# Designing a nanobody against a plant alanyl-tRNA synthetase

A tryptophan on a short helix is the landmark of this site, set near a glycine-phenylalanine-proline loop and a second helix bearing greasy and acidic side chains. The target is an alanyl-tRNA synthetase class IIc N-terminal domain-containing protein from flowering plants (Mesangiospermae), possibly just one domain of it.

Target sequence: MKGIEKFKKTAQDVQGKIFRGQDAFILWDTYGFPLDLTQLMAEERGLAVDVEGFNIAMNEARERCHLSTA

Starting nanobody: QVQLQESGGGLVQAGGSLRLSCAASGSTSGINFMGWYRQAPGKQRELVAVIIDGEAIYADSVKGRFTISRDNAKNTVYLQMDSLRPEDTAVYYCNANSRSEIPLQYWGQGTQVTVSS

In silico complex, binder last:
């Protein structure tokens, strides 16, 4: 599944108006889909991206990578 | 590591055109995203146009006026900017993302585009 297709499917499934930060992180981490692009495409659909949740997910992934490779 | 080299900026009158180029070199096999951002004085950086997975996506402010394209053999992205307006005046930055075990962003140094009325 390409990153654009993943974004569209995720956006379609949003309940309410918040695109989850964890979902934005998956787009970045798995599909190389940067947060700024997710924000642009979400705003076109009337959705706001949870940037705090993205940063939390990013930091948690960095912590796991550090612990697993140390 | 990836290095991004930008070219094509300059001064142009409103209604004119410019073409920006950005060549990526180095460890480029993992790049799945290339695009352009811009930052005008006193404003936050904004996404302008990107190519990801072979698809072009544009900010609303440039749709129909700007065209992004990519030559995958050269790892070079182009931004054709037509019908330029003074509001397009900004430093334009090339951006590329690597899809690897740890995603990395790479940035060019920026090229100035100035549109005079």
């Amino acid at each position: 599944m390409k990153g654009i297709e993943k974004f569209k499917k995720t956006a379609q499934d949003v309940q309410g108006k918040i695109f989850r930060g964890q979902d934005a992180f998956i787009l970045w981490d798995t599909y190389g889909f940067p947060l700024d692009l997710t924000q642009l495409m979400a705003e076109e659909r009337g959705l706001a991206v949870d940037v705090e949740g993205f940063n939390i997910a990013m930091n948690e992934a960095r912590e796991r990578c550090h612990l697993s490779t140390a | 590591q990836v290095q991004l080299q930008e070219s094509g900026g300059g001064l142009v009158q409103a209604g004119g055109s410019l073409r920006l180029s950005c060549a990526a070199s180095g460890s480029t096999s993992g790049i799945n995203f290339m695009g352009w951002y811009r930052q005008a004085p006193g404003k936050q950086r904004e996404l302008v146009a990107v190519i990801i997975d072979g698809e072009a996506i544009y900010a609303d402010s440039v749709k129909g006026r700007f065209t992004i394209s990519r030559d995958n053999a050269k790892n070079t992205v182009y931004l054709q900017m037509d019908s330029l307006r003074p509001e397009d005046t900004a430093v334009y930055y090339c951006n590329a993302n690597s899809r690897s075990e740890i995603p990395l962003q790479y940035w060019g140094q920026g090229t100035q585009v100035t549109v005079s009325s």

All structures and outcomes here are computed, and none is confirmed by experiment. Numbering runs sequentially along each chain, without an antibody scheme. Mutations are always in the binder, and each round modifies, and is compared with, the best design so far.

## Round 1

Problem: What happens with Y to P at position 58 in CDR2 and I to K at position 102 in CDR3?

Solution: The pair is predicted to impair binding severely. Y58 only grazes target L40 and E44, while I102 rests against target C65. The variant has no reliable pose, so either proline's backbone restriction or lysine's charge could be responsible.

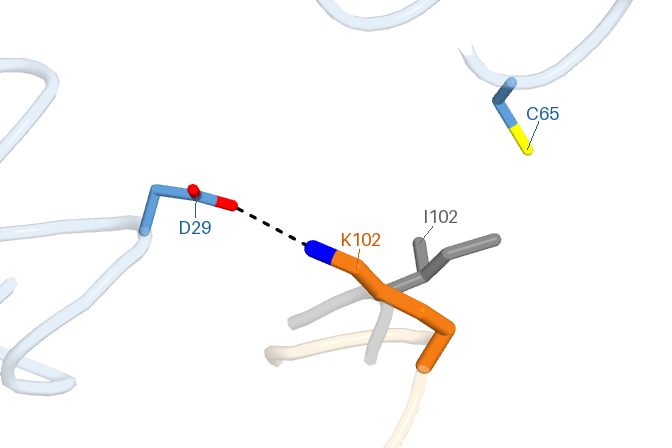
I to K at position 102 near target D29 and C65, with the old side chain gray, the new one orange and the target's residues blue. Here and below, any dashes link polar atoms that lie close in one sampled model; the description keeps to bonds found in a majority of the models.

## Round 2

Problem: How does the design fare with F to W at position 33 in CDR1, Y to R at 58 and P to G at 103 in CDR3?

Solution: It scores about level and is not kept. Binder residue 33 shifts from target P34 to target F33 and L37, and R58 stays peripheral. Glycine gives up proline's packing on target W28 and D29. New contacts elsewhere may offset lost hydrogen bonds to the target backbone.

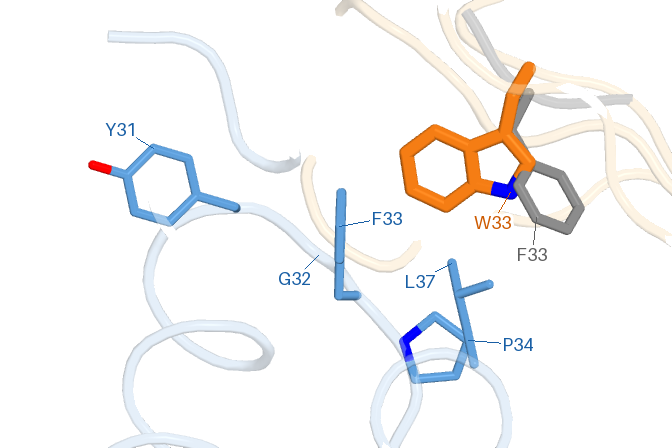
F to W at position 33 near target F33, P34 and L37, with the old binder overlaid on the new pose.

## Round 3

Problem: What follows from V to M at position 50 in CDR2 and Q to L at 105 in CDR3?

Solution: A large predicted loss follows. V50 sits against target L37, and Q105 against target W28. Methionine might crowd its spot, but with no trustworthy pose the cause stays open.

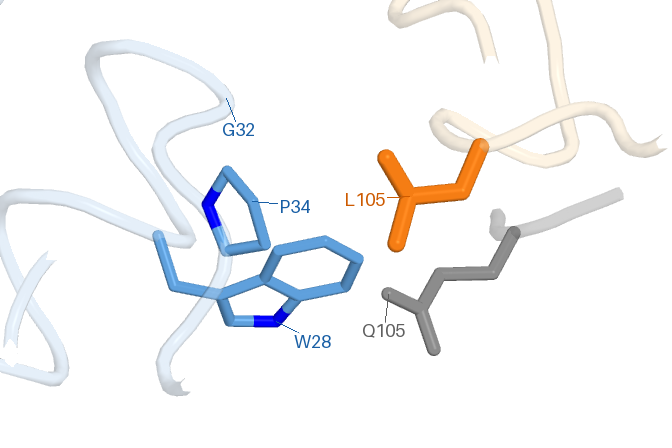
Q to L at position 105 near target W28, G32 and P34.

## Round 4

Problem: What about D to I at position 53 in CDR2 and P to A at 103?

Solution: The variant scores far below the starting design. D53 hydrogen-bonds to the backbone of target G3, something an isoleucine side chain cannot do, and alanine offers target W28 less surface than proline. Either may matter, as the model cannot place this binder confidently.

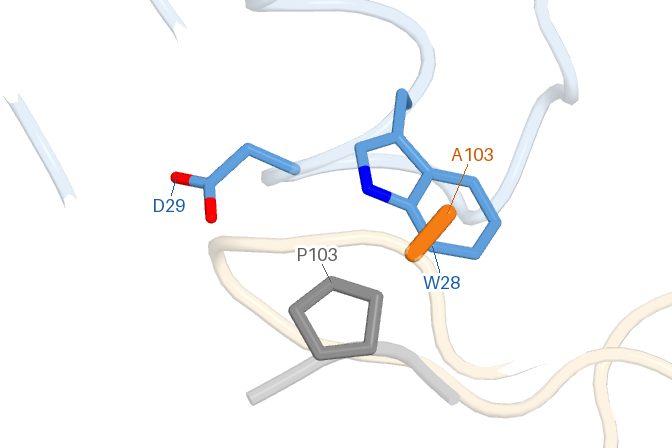
P to A at position 103 near target W28 and D29, with the variant overlaid on the earlier pose.

## Round 5

Problem: What is the effect of F to L at position 33 and D to V at 53?

Solution: Together they are predicted to be very harmful. The ring against target P34 is gone, and no dependable pose emerges. As in round 4, a greasy residue replaces the aspartate beside target G3, hinting that this spot needs polarity.

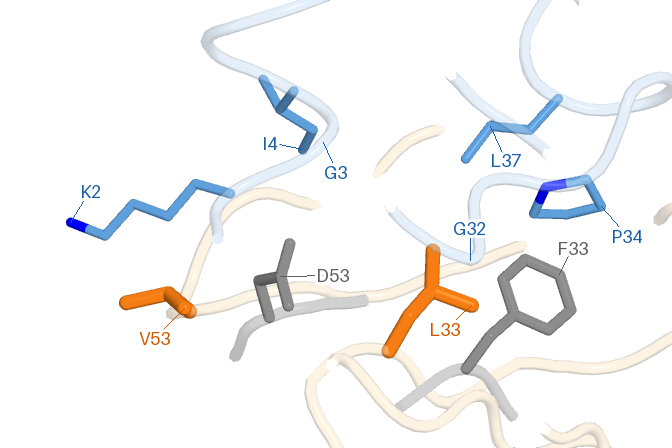
F to L at position 33 and D to V at 53 near target K2, G3, I4 and P34.

## Round 6

Problem: Where do V to I at position 50 and P to Y at 103 leave the design?

Solution: The pair is predicted to be harmless but brings no gain, so it is dropped. I50 keeps valine's contact with target L37. Y103 trades target W28 and D29 for Y31 and G32, suggesting that CDR3 can settle in more than one way.

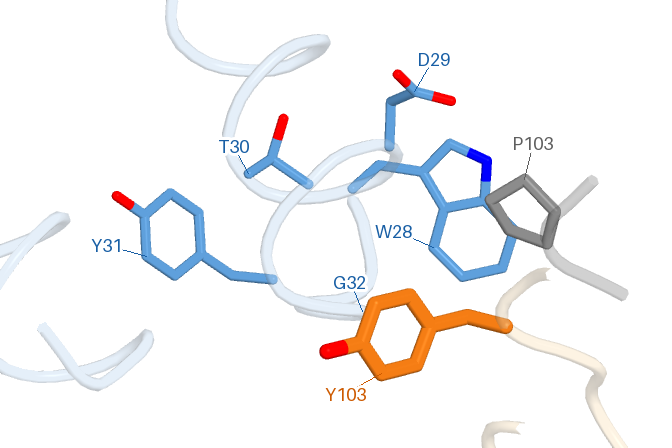
P to Y at position 103 near target W28, D29, Y31 and G32.

## Round 7

Problem: What comes of F to L at position 33 and I to V at 52 in CDR2?

Solution: A predicted gain makes this the best design so far. L33 moves from target P34 to target F33, and V52 still touches target I4 and F33. Binder D53 now reaches target I4, binder I57 reaches L40, and binder E55 forms a salt bridge with K8. The smaller side chains may let CDR2 sit closer. Leucine's presence here also casts suspicion on V53 in round 5.

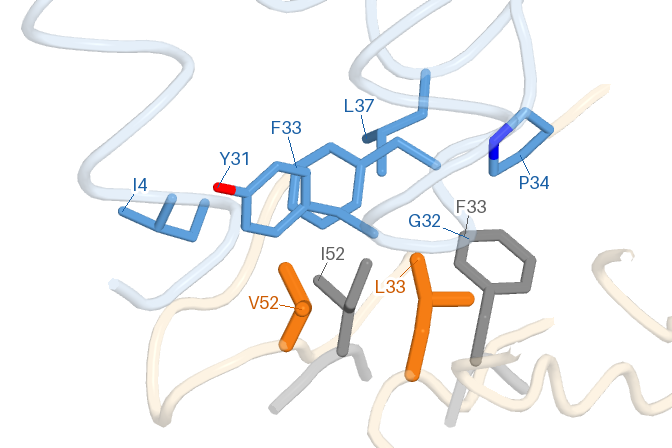
I to V at position 52 and F to L at 33 near target I4, F33, P34 and L37.

## Round 8

Problem: How do V to A at position 52, Y to K at 58 and P to T at 103 fare?

Solution: They score far below the best design so far. Alanine may be too small to cover target I4 and F33, but three mutations and an uncertain pose leave that a guess.

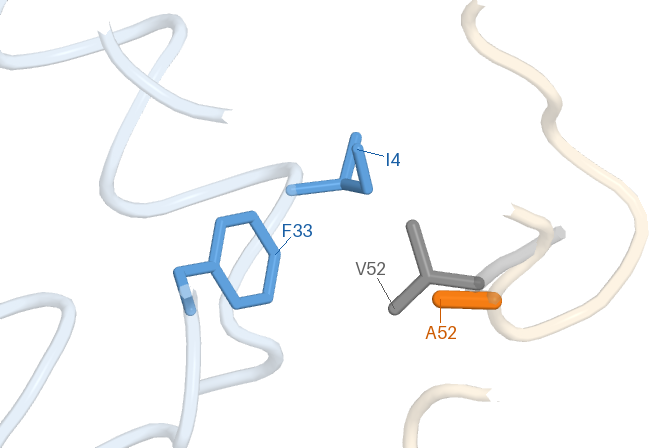
V to A at position 52 near target I4 and F33, with the variant overlaid on the earlier pose.

## Round 9

Problem: What happens with D to E at position 53 and P to H at 103?

Solution: The pair is predicted to improve binding and is carried forward. E53 keeps the hydrogen bonds to the backbone of target G3 and I4 and extends its packing to target G3 and F33. H103 covers target W28 and D29 as proline does, and binder L33 shifts to target P34. Glutamate's longer reach is a plausible cause, though it is not tested alone.

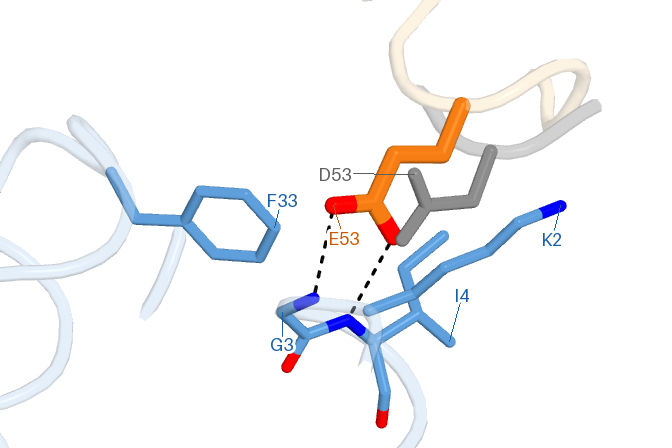
D to E at position 53 near target K2, G3, I4 and F33.

## Round 10

Problem: What about E to K at position 55 in CDR2 and N to D at 97 in CDR3?

Solution: The result is a large predicted loss. K55 still touches target I4 but brings a positive charge close to target K8. D97 loses asparagine's hydrogen bond to the backbone of target G32, probably because aspartate lacks a side-chain donor. Both could contribute.

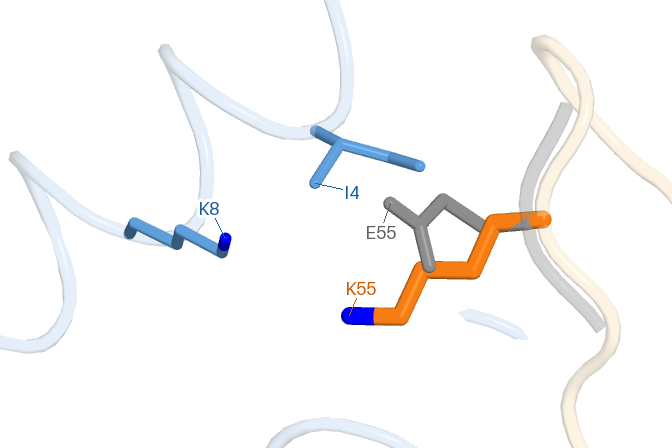
E to K at position 55 near target I4 and K8.

## Round 11

Problem: What follows from L to W at position 33 and I to T at 102?

Solution: Predicted binding hardly changes, and neither mutation is kept. W33 adds packing on target F33 and a hydrogen bond to the backbone of target G32. T102 bonds to the backbone of target D29, where isoleucine has no lasting contact. Binder E53, however, loses its packing on target G3 and F33, perhaps cancelling the gains.

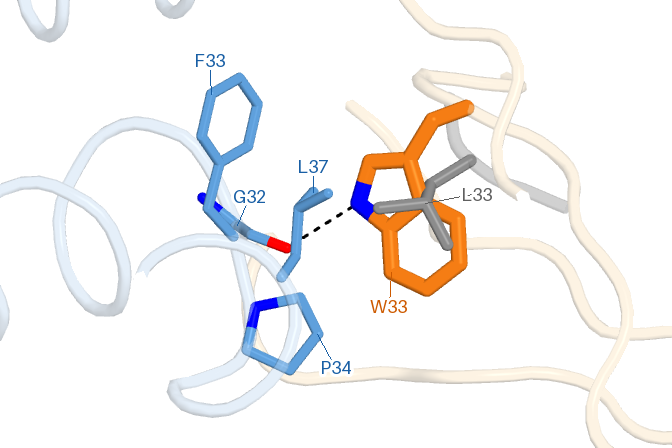
L to W at position 33 near target G32, F33, P34 and L37.

## Round 12

Problem: What is the effect of I to F at position 57 in CDR2 and N to L at 97?

Solution: The variant scores on a par with the best design so far, which stays. F57 retains target L37 and M41 but swaps L40 for I4, while binder V50 loses target L37. L97 exchanges a hydrogen bond for packing on target W28 and G32, suggesting that a greasy side chain is tolerated there.

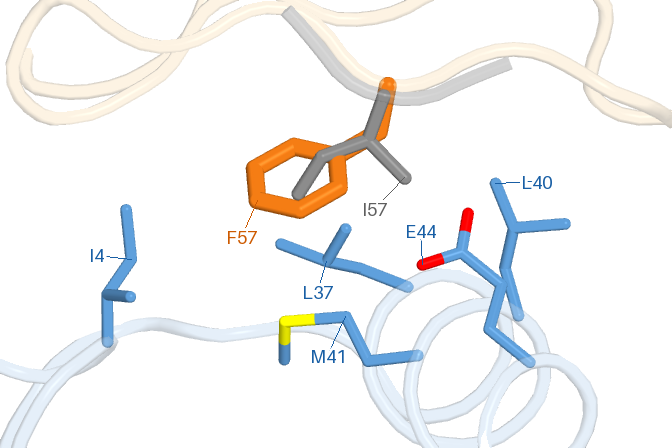
I to F at position 57 near target I4, L37, L40 and M41.

## Round 13

Problem: How does the design fare with L to P at position 33, I to P at 57 and I to M at 102?

Solution: The set is predicted to be harmful. P33 touches more of the target loop, but P57 loses target L40 and M102 finds no steady partner. Binder N32 and N97 lose their hydrogen bonds to the backbone of target Y31 and G32, possibly because the prolines reshape the binder.

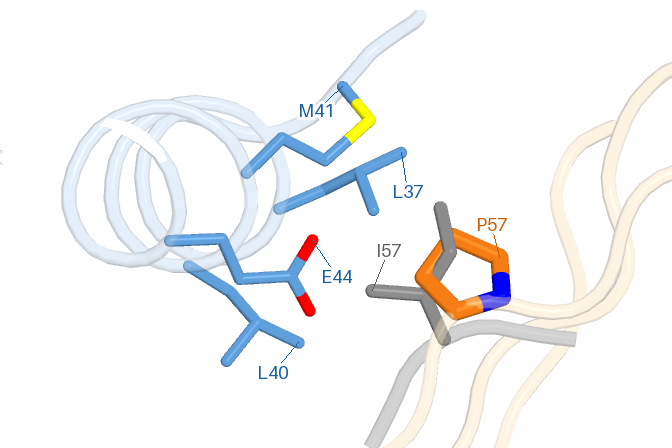
I to P at position 57 near target L37, L40, M41 and E44.

## Round 14

Problem: What comes of L to I at position 33, E to H at 53 and N to I at 97?

Solution: The variant scores far below the best design so far. H53 merely brushes target K2, abandoning glutamate's bonds to target G3 and I4, which is the likeliest cause. I33 moves to target F33, I97 trades its hydrogen bond for packing on target P34, and binder N32 loses its bond to target Y31.

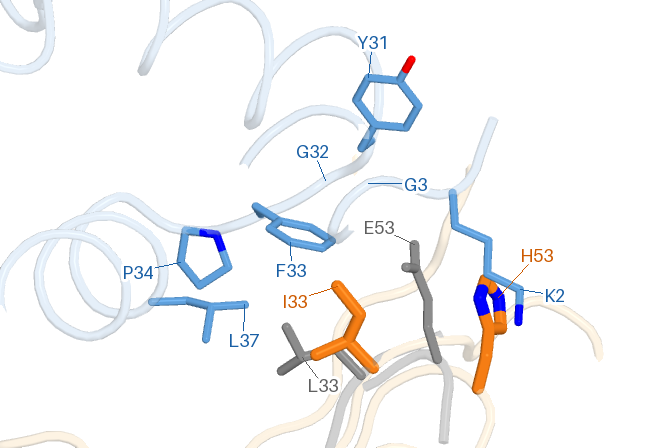
E to H at position 53 and L to I at 33 near target K2, G3, F33 and P34.

## Round 15

Problem: What happens with N to I at position 97, I to N at 102 and H to P at 103?

Solution: This design scores above the best design so far and replaces it. I97 gives up a hydrogen bond but packs against target W28, G32 and P34, a largely nonpolar patch that plausibly suits it. P103 covers target W28 and D29, and N102 makes no lasting contact. The contrast with round 14 suggests that the value of I97 depends on the rest of the binder.

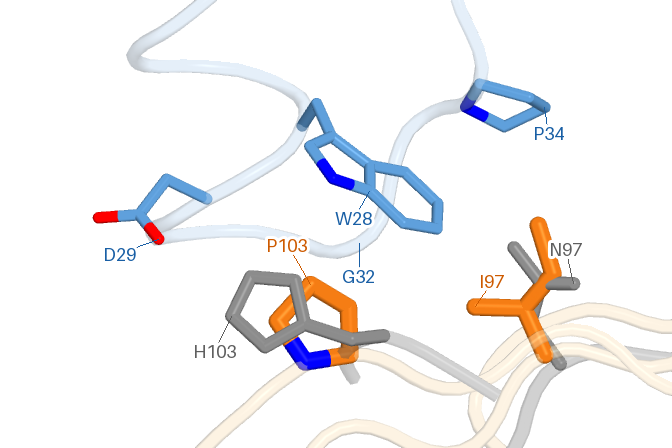
H to P at position 103 and N to I at 97 near target W28, D29, G32 and P34.

## Round 16

Problem: What about R to F at position 99 in CDR3 and P to H at 103?

Solution: The outcome is a predicted loss. F99 adds target T30 to arginine's contact with Y31, and H103 gains hydrogen bonds to the backbone of target W28 and D29. Binder I97 loses target G32, but overall the contacts do not explain the drop.

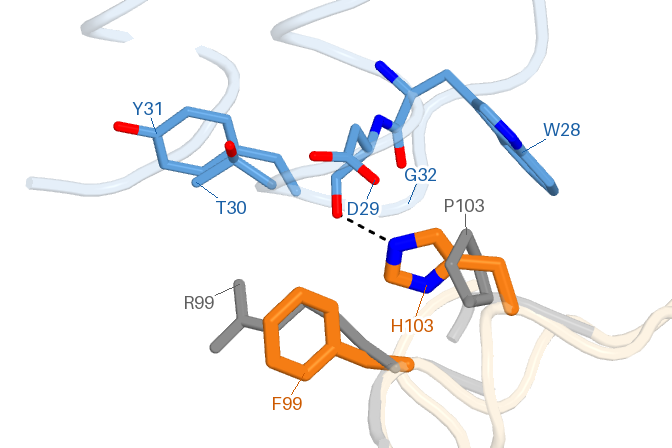
P to H at position 103 and R to F at 99 near target W28, D29, T30 and Y31.

## Round 17

Problem: Where do R to Y at position 99 and P to E at 103 leave the design?

Solution: They are predicted to impair binding greatly. Neither new residue holds a steady contact, whereas R99 lies on target Y31 and P103 on target W28 and D29. Repulsion between E103 and target D29 may push CDR3 away, though tyrosine could share the blame.

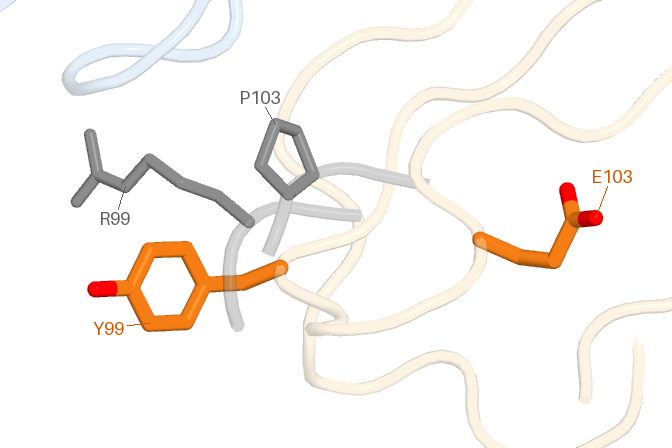
P to E at position 103 and R to Y at 99, with the old binder overlaid on the new pose and no target residue close enough to draw.

## The final design and what the target wants

The best design overall comes from round 15. It carries L33, V52, E53, I97 and N102, scores far above the start and has a confidently predicted interface.

Final nanobody: QVQLQESGGGLVQAGGSLRLSCAASGSTSGINLMGWYRQAPGKQRELVAVIVEGEAIYADSVKGRFTISRDNAKNTVYLQMDSLRPEDTAVYYCNAISRSENPLQYWGQGTQVTVSS

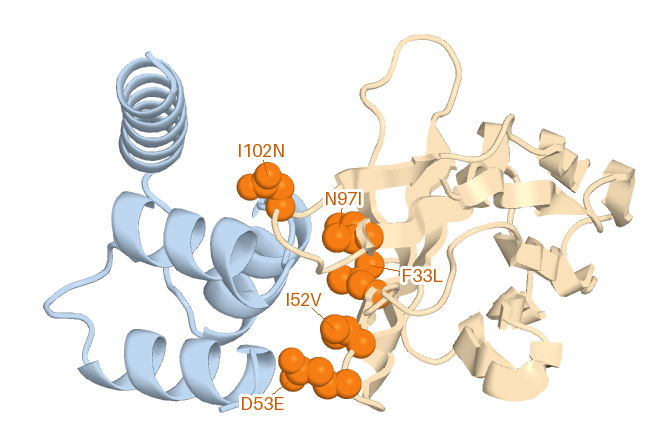
The final complex, with the target pale blue, the binder pale orange and side chains that differ from the start as orange spheres.

The predictions favor an acidic residue at binder position 53, hydrogen-bonding to the backbone of target G3 and I4, with glutamate in the best designs. They favor moderate hydrophobic side chains along the greasy surface: binder L33 on target P34, V50 on L37, V52 on F33, and I57 on L37, L40 and M41. In CDR3, they favor I97 and P103 against target W28 and R99 against Y31, while position 102 needs no steady contact. Binder N32, Y37 and K63 supply polar links to target Y31, D36 and E44 and are never mutated.

The predictions argue against greasy residues or histidine at binder position 53, like charges near target K8 or D29, aromatic replacements for R99, and prolines at 33, 57 or 58. Each warning is tentative, because every round combines mutations.